Interviewer: The starting design is a nanobody against a monooxygenase from Acetobacteraceae.

The target sequence: MADGPVVIFVDFANHDFSAERTEALKPMAEEIGRAPGFLWKIWTEDRQAGRAGGVYLFSSRALAETYVEAHRLRLAKRGVHEMVAEYRSINATLSAINHAPVGQLPSGQ

The starting nanobody: QVQLVESGGGLVQPGRSLRLSCAASGYDIDLGATAWYRQAPGKQRELVASINIFDTTDYADSVKGRFTISRDNGKNTVYLQMNSLKPEDTAVYYCNVIYTDYWGQGTQVTVSS

Here is the predicted structure of the unmutated complex.
């Protein structure tokens, strides 16, 4: 199986960057951390463009796709119908040279 | 100020149904997972049902097929539909936002013939 770790870039519209919003999102951050295949997430913001999202590492493409579909459906229920999601494989050799936070990869790269 | 308020408990005969509600204020229920717990006198609190941010549900074996958890984001409320109630379902039922200390005060369910 050629389904090794994957990086996801997620991006969607967001207009609330308040500290109150960050506090309200903490339970969601805990839930995301329990998703099958989840390894880590950097939560990202672009206040000027009104965008939020994240960069994630997942243990496999299949688990990442399951997560992205569930997240897309959740955002759609909240009226956010445009969610960008992109997937990238990892060059483990080069990433290790720069000490990227990808840890020991459990399967082939 | 986060508040969770349970309602819908009561005294019912075995075999009957109740629907519990957990209404949230100061917190948007689709930002986290919600669970129903129950505690009978002298017993440990036990997980009954949960629904996560992706609408995935899970149930204790003792209630599978009889209880259904659901969420209505428009009403900011989580429900527990309890069918075919048995005396062993008698307990105080609490709702909780998982991974938080947000708890309701509980609602009593008593199943007695």
């Amino acid at each position: 199986m050629a389904d090794g770790p994957v990086v996801i870039f997620v991006d969607f519209a967001n207009h609330d960057f308040s500290a109150e919003r960050t506090e309200a999102l903490k339970p969601m951050a805990e839930e995301i951390g329990r998703a099958p295949g989840f390894l880590w997430k950097i939560w990202t913001e672009d206040r000027q463009a009104g965008r939020a999202g994240g960069v994630y590492l997942f243990s496999s493409r299949a688990l990442a796709e399951t997560y992205v579909e569930a997240h897309r459906l959740r955002l759609a229920k909240r009226g956010v119908h445009e969610m960008v999601a992109e997937y990238r494989s990892i060059n483990a050799t080069l990433s290790a040279i720069n000490h990227a936070p990808v840890g020991q990869l459990p399967s082939g790269q | 100020q986060v508040q969770l308020v349970e309602s819908g408990g009561g005294l019912v005969q075995p075999g009957r149904s109740l629907r519990l509600s957990c209404a949230a204020s100061g917190y948007d229920i689709d930002l986290g997972a919600t669970a129903w717990y129950r505690q009978a006198p002298g017993k440990q609190r036990e997980l009954v049902a949960s629904i996560n941010i992706f609408d995935t549900t899970d149930y204790a074996d003792s209630v599978k097929g009889r209880f259904t958890i659901s969420r209505d984001n428009g009403k900011n409320t989580v429900y527990l539909q309890m069918n075919s109630l048995k005396p062993e379902d008698t307990a105080v039922y609490y709702c909780n936002v998982i991974y938080t200390d947000y708890w309701g005060q509980g609602t009593q369910v008593t199943v007695s013939s």

How does it sit?

Designer: Every structure and outcome here is a computer prediction, untested by experiment. Numbering runs sequentially along each chain. The nanobody lies against target helices. In CDR1, D28 and D30 form salt bridges with target R78, D30 also pairs with R74, and L31 rests against target A24 and M28. In CDR2, F54 meets target Y67, A70 and H71, while D55 pairs with target K77. CDR3 covers target P27, E30, E31 and R34.

Interviewer: What happens with L31->F and F54->Y together?

Designer: The calculation strongly disfavors this mutant. Binder L31 has a backbone hydrogen bond with target M28, and both original side chains sit against helices, but the mutant cannot be placed reliably. Added bulk may be the problem, though neither change is isolated.

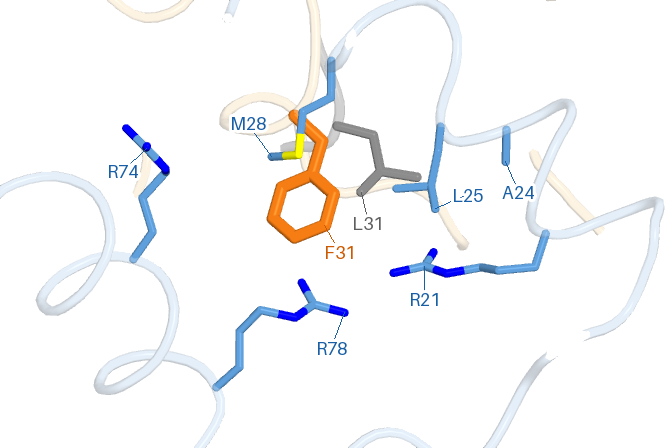
L31->F is shown near target A24 and M28, with the old side chain gray, the new one orange and target residues blue. In every panel, a dashed line is a polar contact in that particular model; the text goes by what most predictions agree on, which may be fewer bonds.

Interviewer: And Y27->I, in CDR1?

Designer: By the model, it is far less likely to bind. The tyrosine leans on target P27, and with isoleucine no dependable pose emerges. The starting design remains the parent sequence.

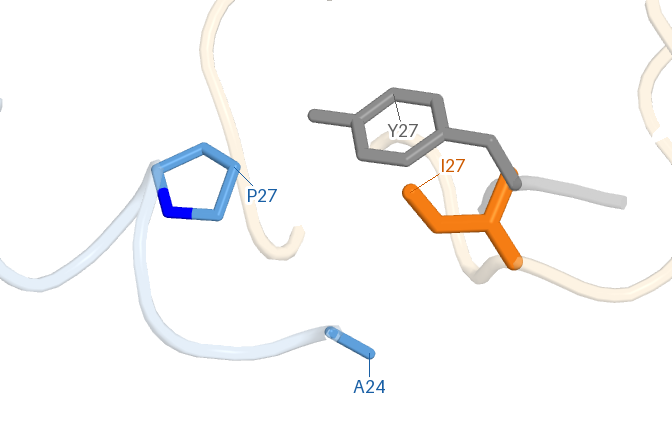
Y27->I is shown with target A24 and P27.

Interviewer: What about I98->N with Y99->R, in CDR3?

Designer: This mutant is favored and becomes the parent sequence. N98 touches target P27, where I98 has no consistent partner. R99 gives up tyrosine's contact with target E30 and hydrogen bond to R34, but gains a salt bridge with E31, which may outweigh sitting near the positive R34. Binder I53 also gains a backbone hydrogen bond with target R74, while binder T100 leaves P27. Neither change can take sole credit.

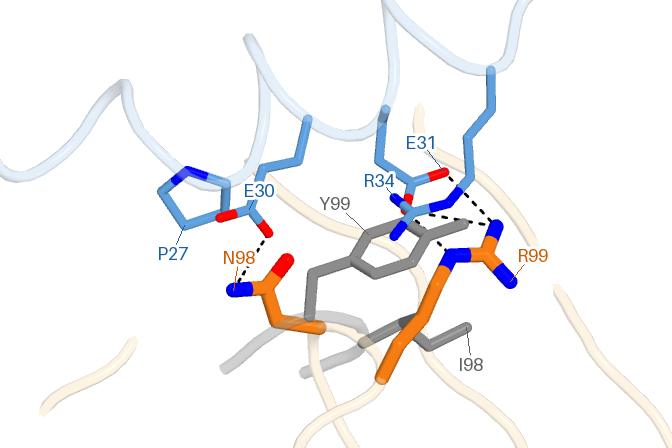
I98->N and Y99->R are shown with target P27, E30, E31 and R34.

Interviewer: How does F54->W fare in CDR2?

Designer: The model makes it more likely to bind, and it is carried forward. Tryptophan keeps phenylalanine's contacts with target Y67, A70 and R74, reaches E31 and I32, and hydrogen bonds to H71. The larger ring, with its NH donor, seems to fill the space between the helices better.

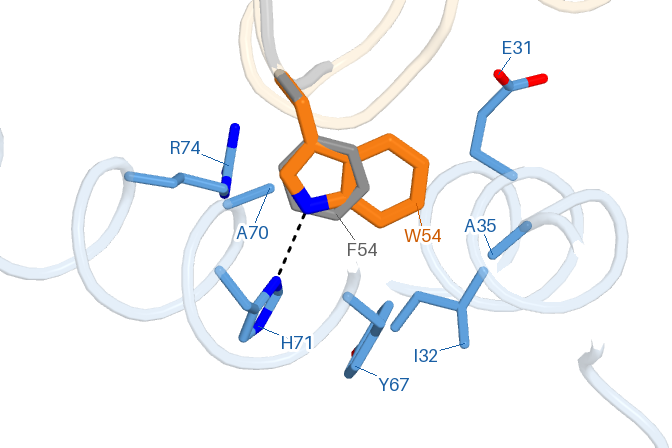
F54->W is shown among target E31, I32, Y67, A70, H71 and R74.

Interviewer: And A33->H, in CDR1?

Designer: It is favored and joins the parent sequence. Both residues lie against target E31. Histidine may cover the glutamate more fully, but no new bond explains the gain.

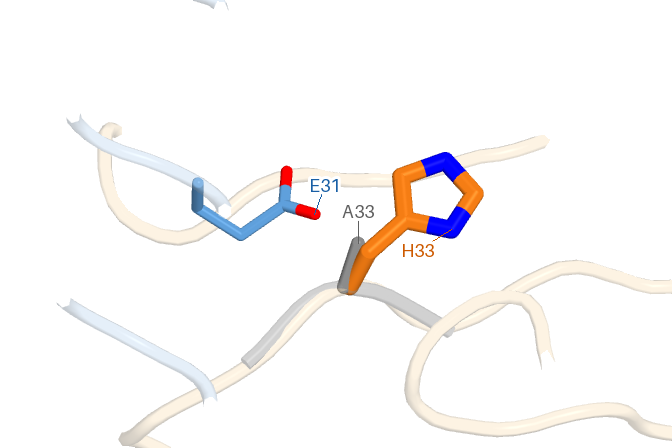
A33->H is shown beside target E31.

Interviewer: What about G32->E next door?

Designer: Binding becomes far less likely, by the model. Glycine only grazes target P27 and E31, and the mutant has no reliable placement. There may be little room for a side chain, particularly an acidic one near E31.

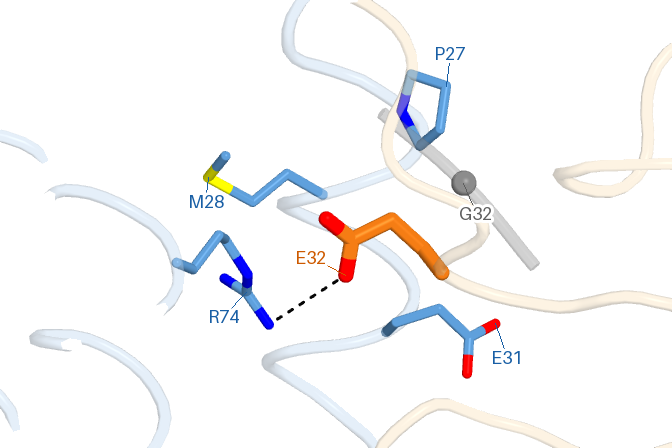
G32->E is shown with target P27, M28, E31 and R74.

Interviewer: What does D30->S do?

Designer: The calculation disfavors it. Serine keeps the backbone hydrogen bond with target R74, but replaces salt bridges to R74 and R78 with a hydrogen bond to R78. Binder D28 regains a salt bridge with R78, apparently without making up the loss.

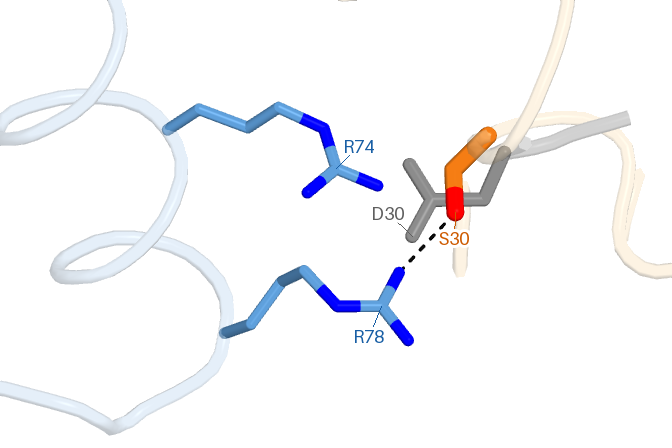
D30->S is shown with target R74 and R78.

Interviewer: And I53->S, in CDR2?

Designer: It is strongly disfavored. Serine retains the contacts with target M28 and R74 but loses E31, and binder W54 loses its hydrogen bond to target H71. Isoleucine's bulk may help seat its neighbor.

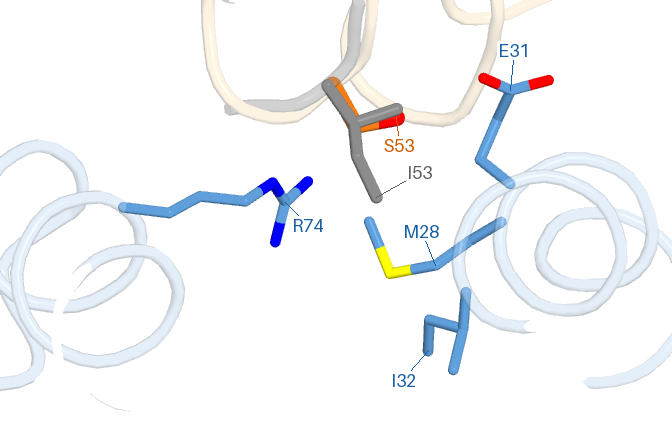
I53->S is shown with target M28, E31, I32 and R74.

Interviewer: How does Y27->I fare on the current parent sequence?

Designer: Here the calculation favors it, and it is kept. Tyrosine's contact with target P27 disappears and isoleucine makes no lasting one, so contacts don't explain the gain. The same change is strongly disfavored in the starting design; perhaps the intervening changes make the tyrosine dispensable.

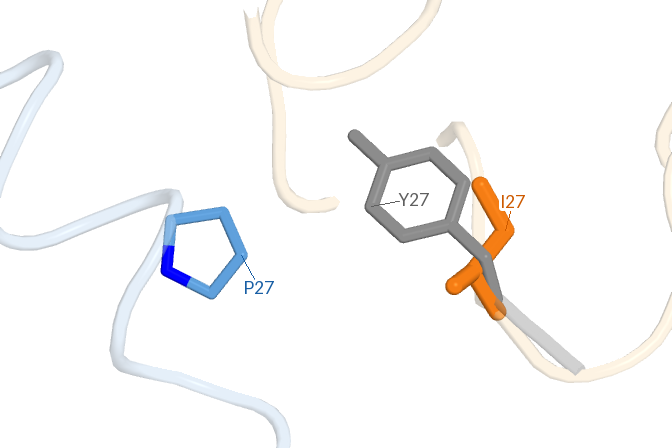
Y27->I is shown beside target P27.

Interviewer: What about D30->E?

Designer: That mutant is less likely to bind, by the model. Glutamate keeps the salt bridge to target R78 and the backbone hydrogen bond with R74, but loses the R74 salt bridge. The charge is unchanged, so aspartate's shorter reach probably matters.

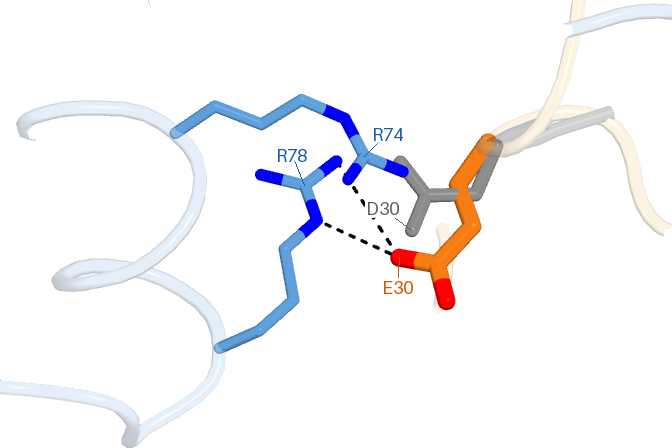
D30->E is shown with target R74 and R78.

Interviewer: And R99->E, in CDR3?

Designer: The calculation disfavors it heavily. Arginine pairs with target E31 and lies along R34, whereas glutamate holds neither. Binder W54 also loses its E31 contact and its hydrogen bond to target H71. Repulsion from E31 plausibly outweighs any attraction to R34.

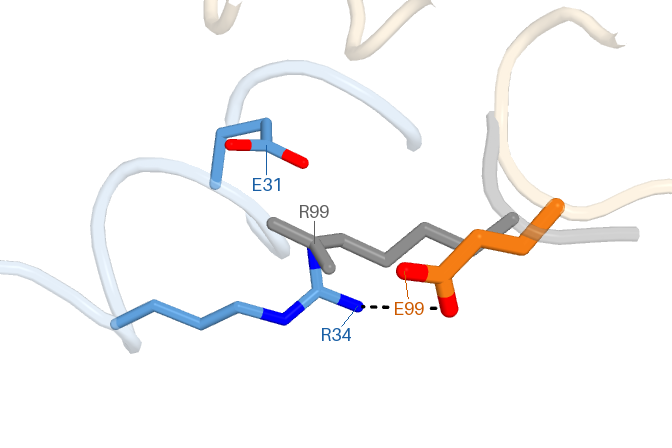
R99->E is shown with target E31 and R34.

Interviewer: What comes of D30->I with W54->L?

Designer: By the model, this pair is much less likely to bind. It removes both the charge facing target R74 and R78 and the ring bonded to target H71, and no trustworthy pose remains. Either loss could be responsible.

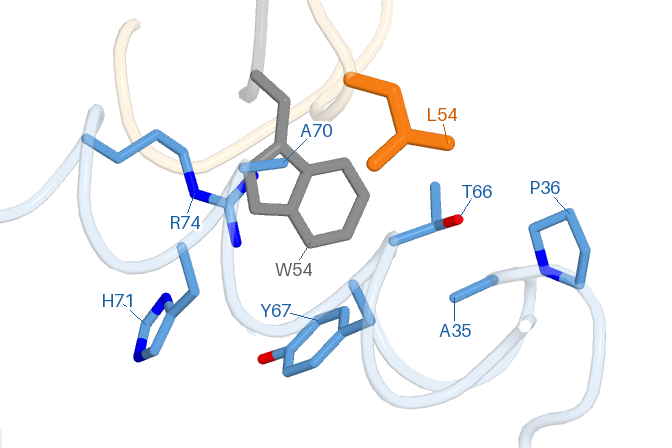
W54->L is shown near target Y67, A70, H71 and R74.

Interviewer: How about I53->T?

Designer: It is disfavored. Threonine hydrogen bonds to target R74 but lacks isoleucine's contacts with M28 and E31. It branches like isoleucine, yet seems too small or polar to replace it.

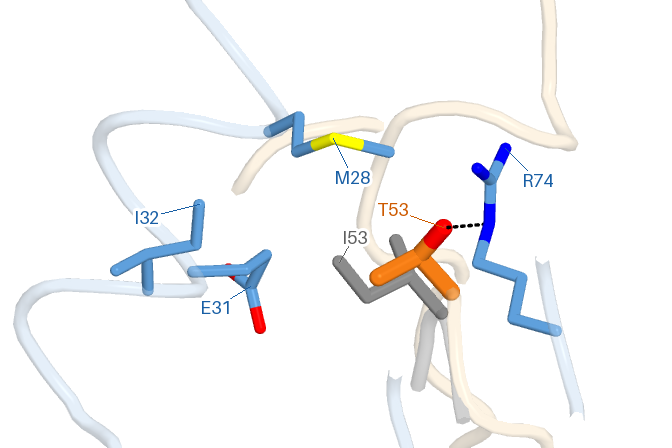
I53->T is shown with target M28, E31, I32 and R74.

Interviewer: And G32->Y?

Designer: The model rates binding far less likely. Tyrosine finds no steady partner where glycine brushes target P27 and E31, and the nanobody shifts. Binder D28 and D30 pair with target K77, but D30 loses target R78, and binder L31 loses target A24 and M28. As with glutamate, the loop may need glycine's small size or flexibility.

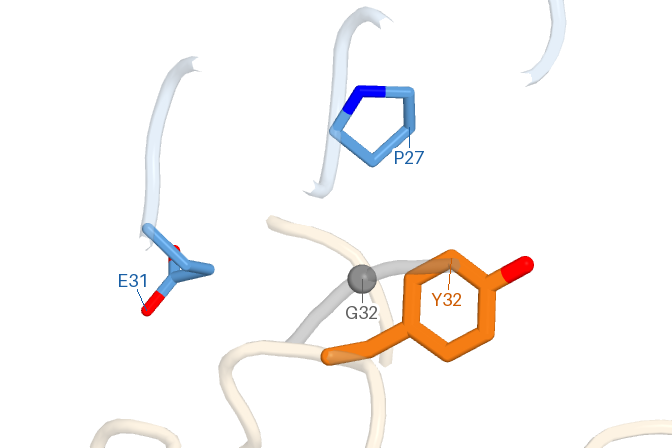
G32->Y is shown with target P27 and E31.

Interviewer: What does H33->S do?

Designer: It is strongly disfavored by the calculation. Serine hydrogen bonds to target E31 in place of histidine's packing, while binder W54 loses its hydrogen bond to target H71. Since histidine also beats alanine, covering E31 seems worth more than that new bond.

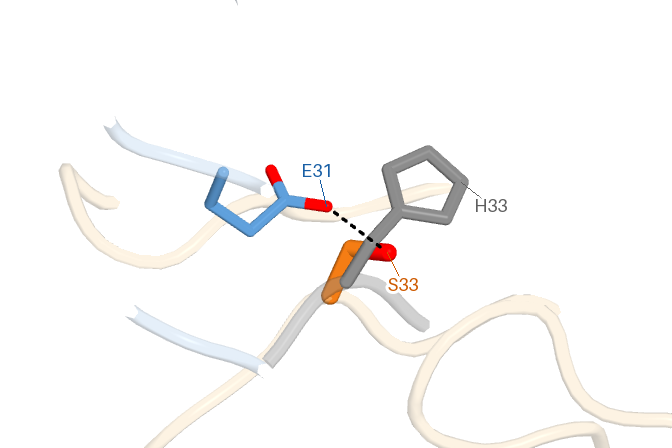
H33->S is shown beside target E31.

Interviewer: And D30->Y?

Designer: Predicted binding is much less likely. Tyrosine rests against target R78 but loses both salt bridges and the backbone hydrogen bond with R74. Binder I53 and W54 lose their hydrogen bonds too, although binder D28 pairs with R78. The bulky ring probably disturbs the surrounding fit.

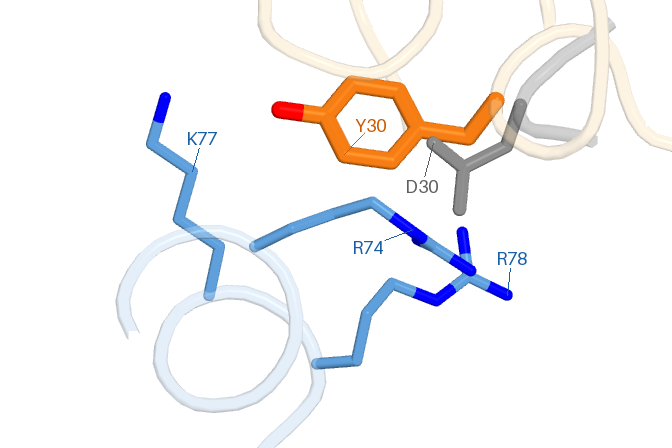
D30->Y is shown with target R74, K77 and R78.

Interviewer: What about D30->T?

Designer: The calculation disfavors this mutant. Like serine, threonine keeps the backbone hydrogen bond with target R74 and hydrogen bonds to R78. A neutral hydroxyl appears to be an incomplete substitute for aspartate's salt bridges.

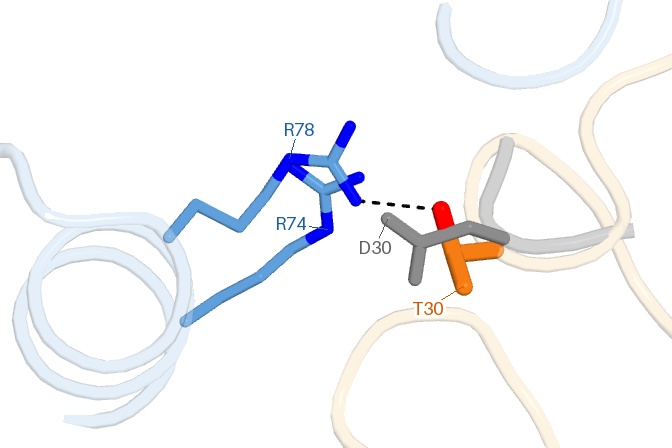
D30->T is shown with target R74 and R78.

Interviewer: And I53->E?

Designer: It is far less likely to bind, by the model. Isoleucine nestles against target M28 and E31, while the mutant cannot be positioned with confidence. Glutamate would probably put a negative charge beside E31, where nonpolar bulk fits better.

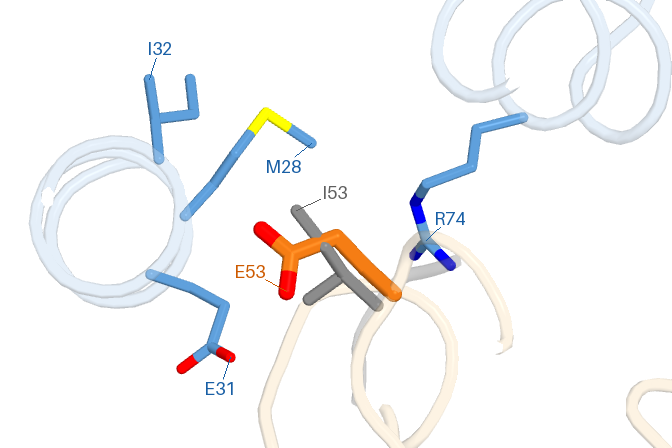
I53->E is shown with target M28, E31, I32 and R74.

Interviewer: Which design comes out best overall?

Designer: The one carrying Y27->I, A33->H, F54->W, I98->N and Y99->R. The calculation strongly favors it over the start, and its interface is predicted with confidence.

Its sequence: QVQLVESGGGLVQPGRSLRLSCAASGIDIDLGHTAWYRQAPGKQRELVASINIWDTTDYADSVKGRFTISRDNGKNTVYLQMNSLKPEDTAVYYCNVNRTDYWGQGTQVTVSS

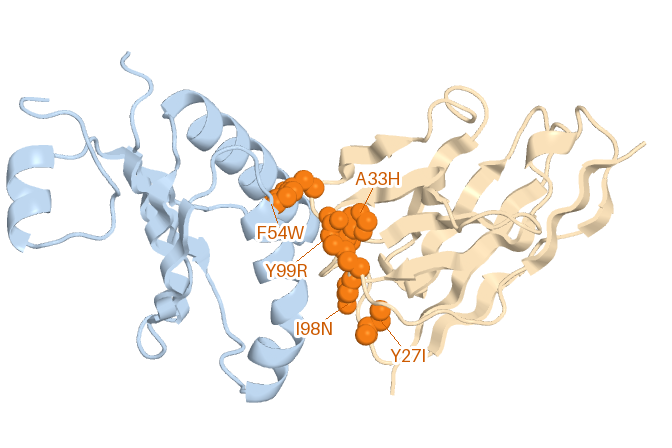
The final complex is shown with the target pale blue, the binder pale orange and side chains that differ from the start as orange spheres.

Interviewer: So what does this target want from a binder?

Designer: The predictions favor aspartate at binder position 30, pairing with both target R74 and R78; longer, neutral and bulky replacements all do worse. They favor nonpolar isoleucine at 53 against target M28 and E31, and tryptophan at 54, spanning the helices and hydrogen bonding to target H71. Around target E31, they prefer histidine at 33 and arginine at 99, the latter arriving together with asparagine at 98. Binder L31 and D55 also hold the modelled interface, though neither is changed alone.

They argue against replacing glycine at 32, putting acids at 32, 53 or 99 near target E31, and trading the packing at 33 or 53 for a small hydroxyl side chain. Position 27 depends on context: isoleucine is disfavored in the starting design and favored with the other retained changes in place.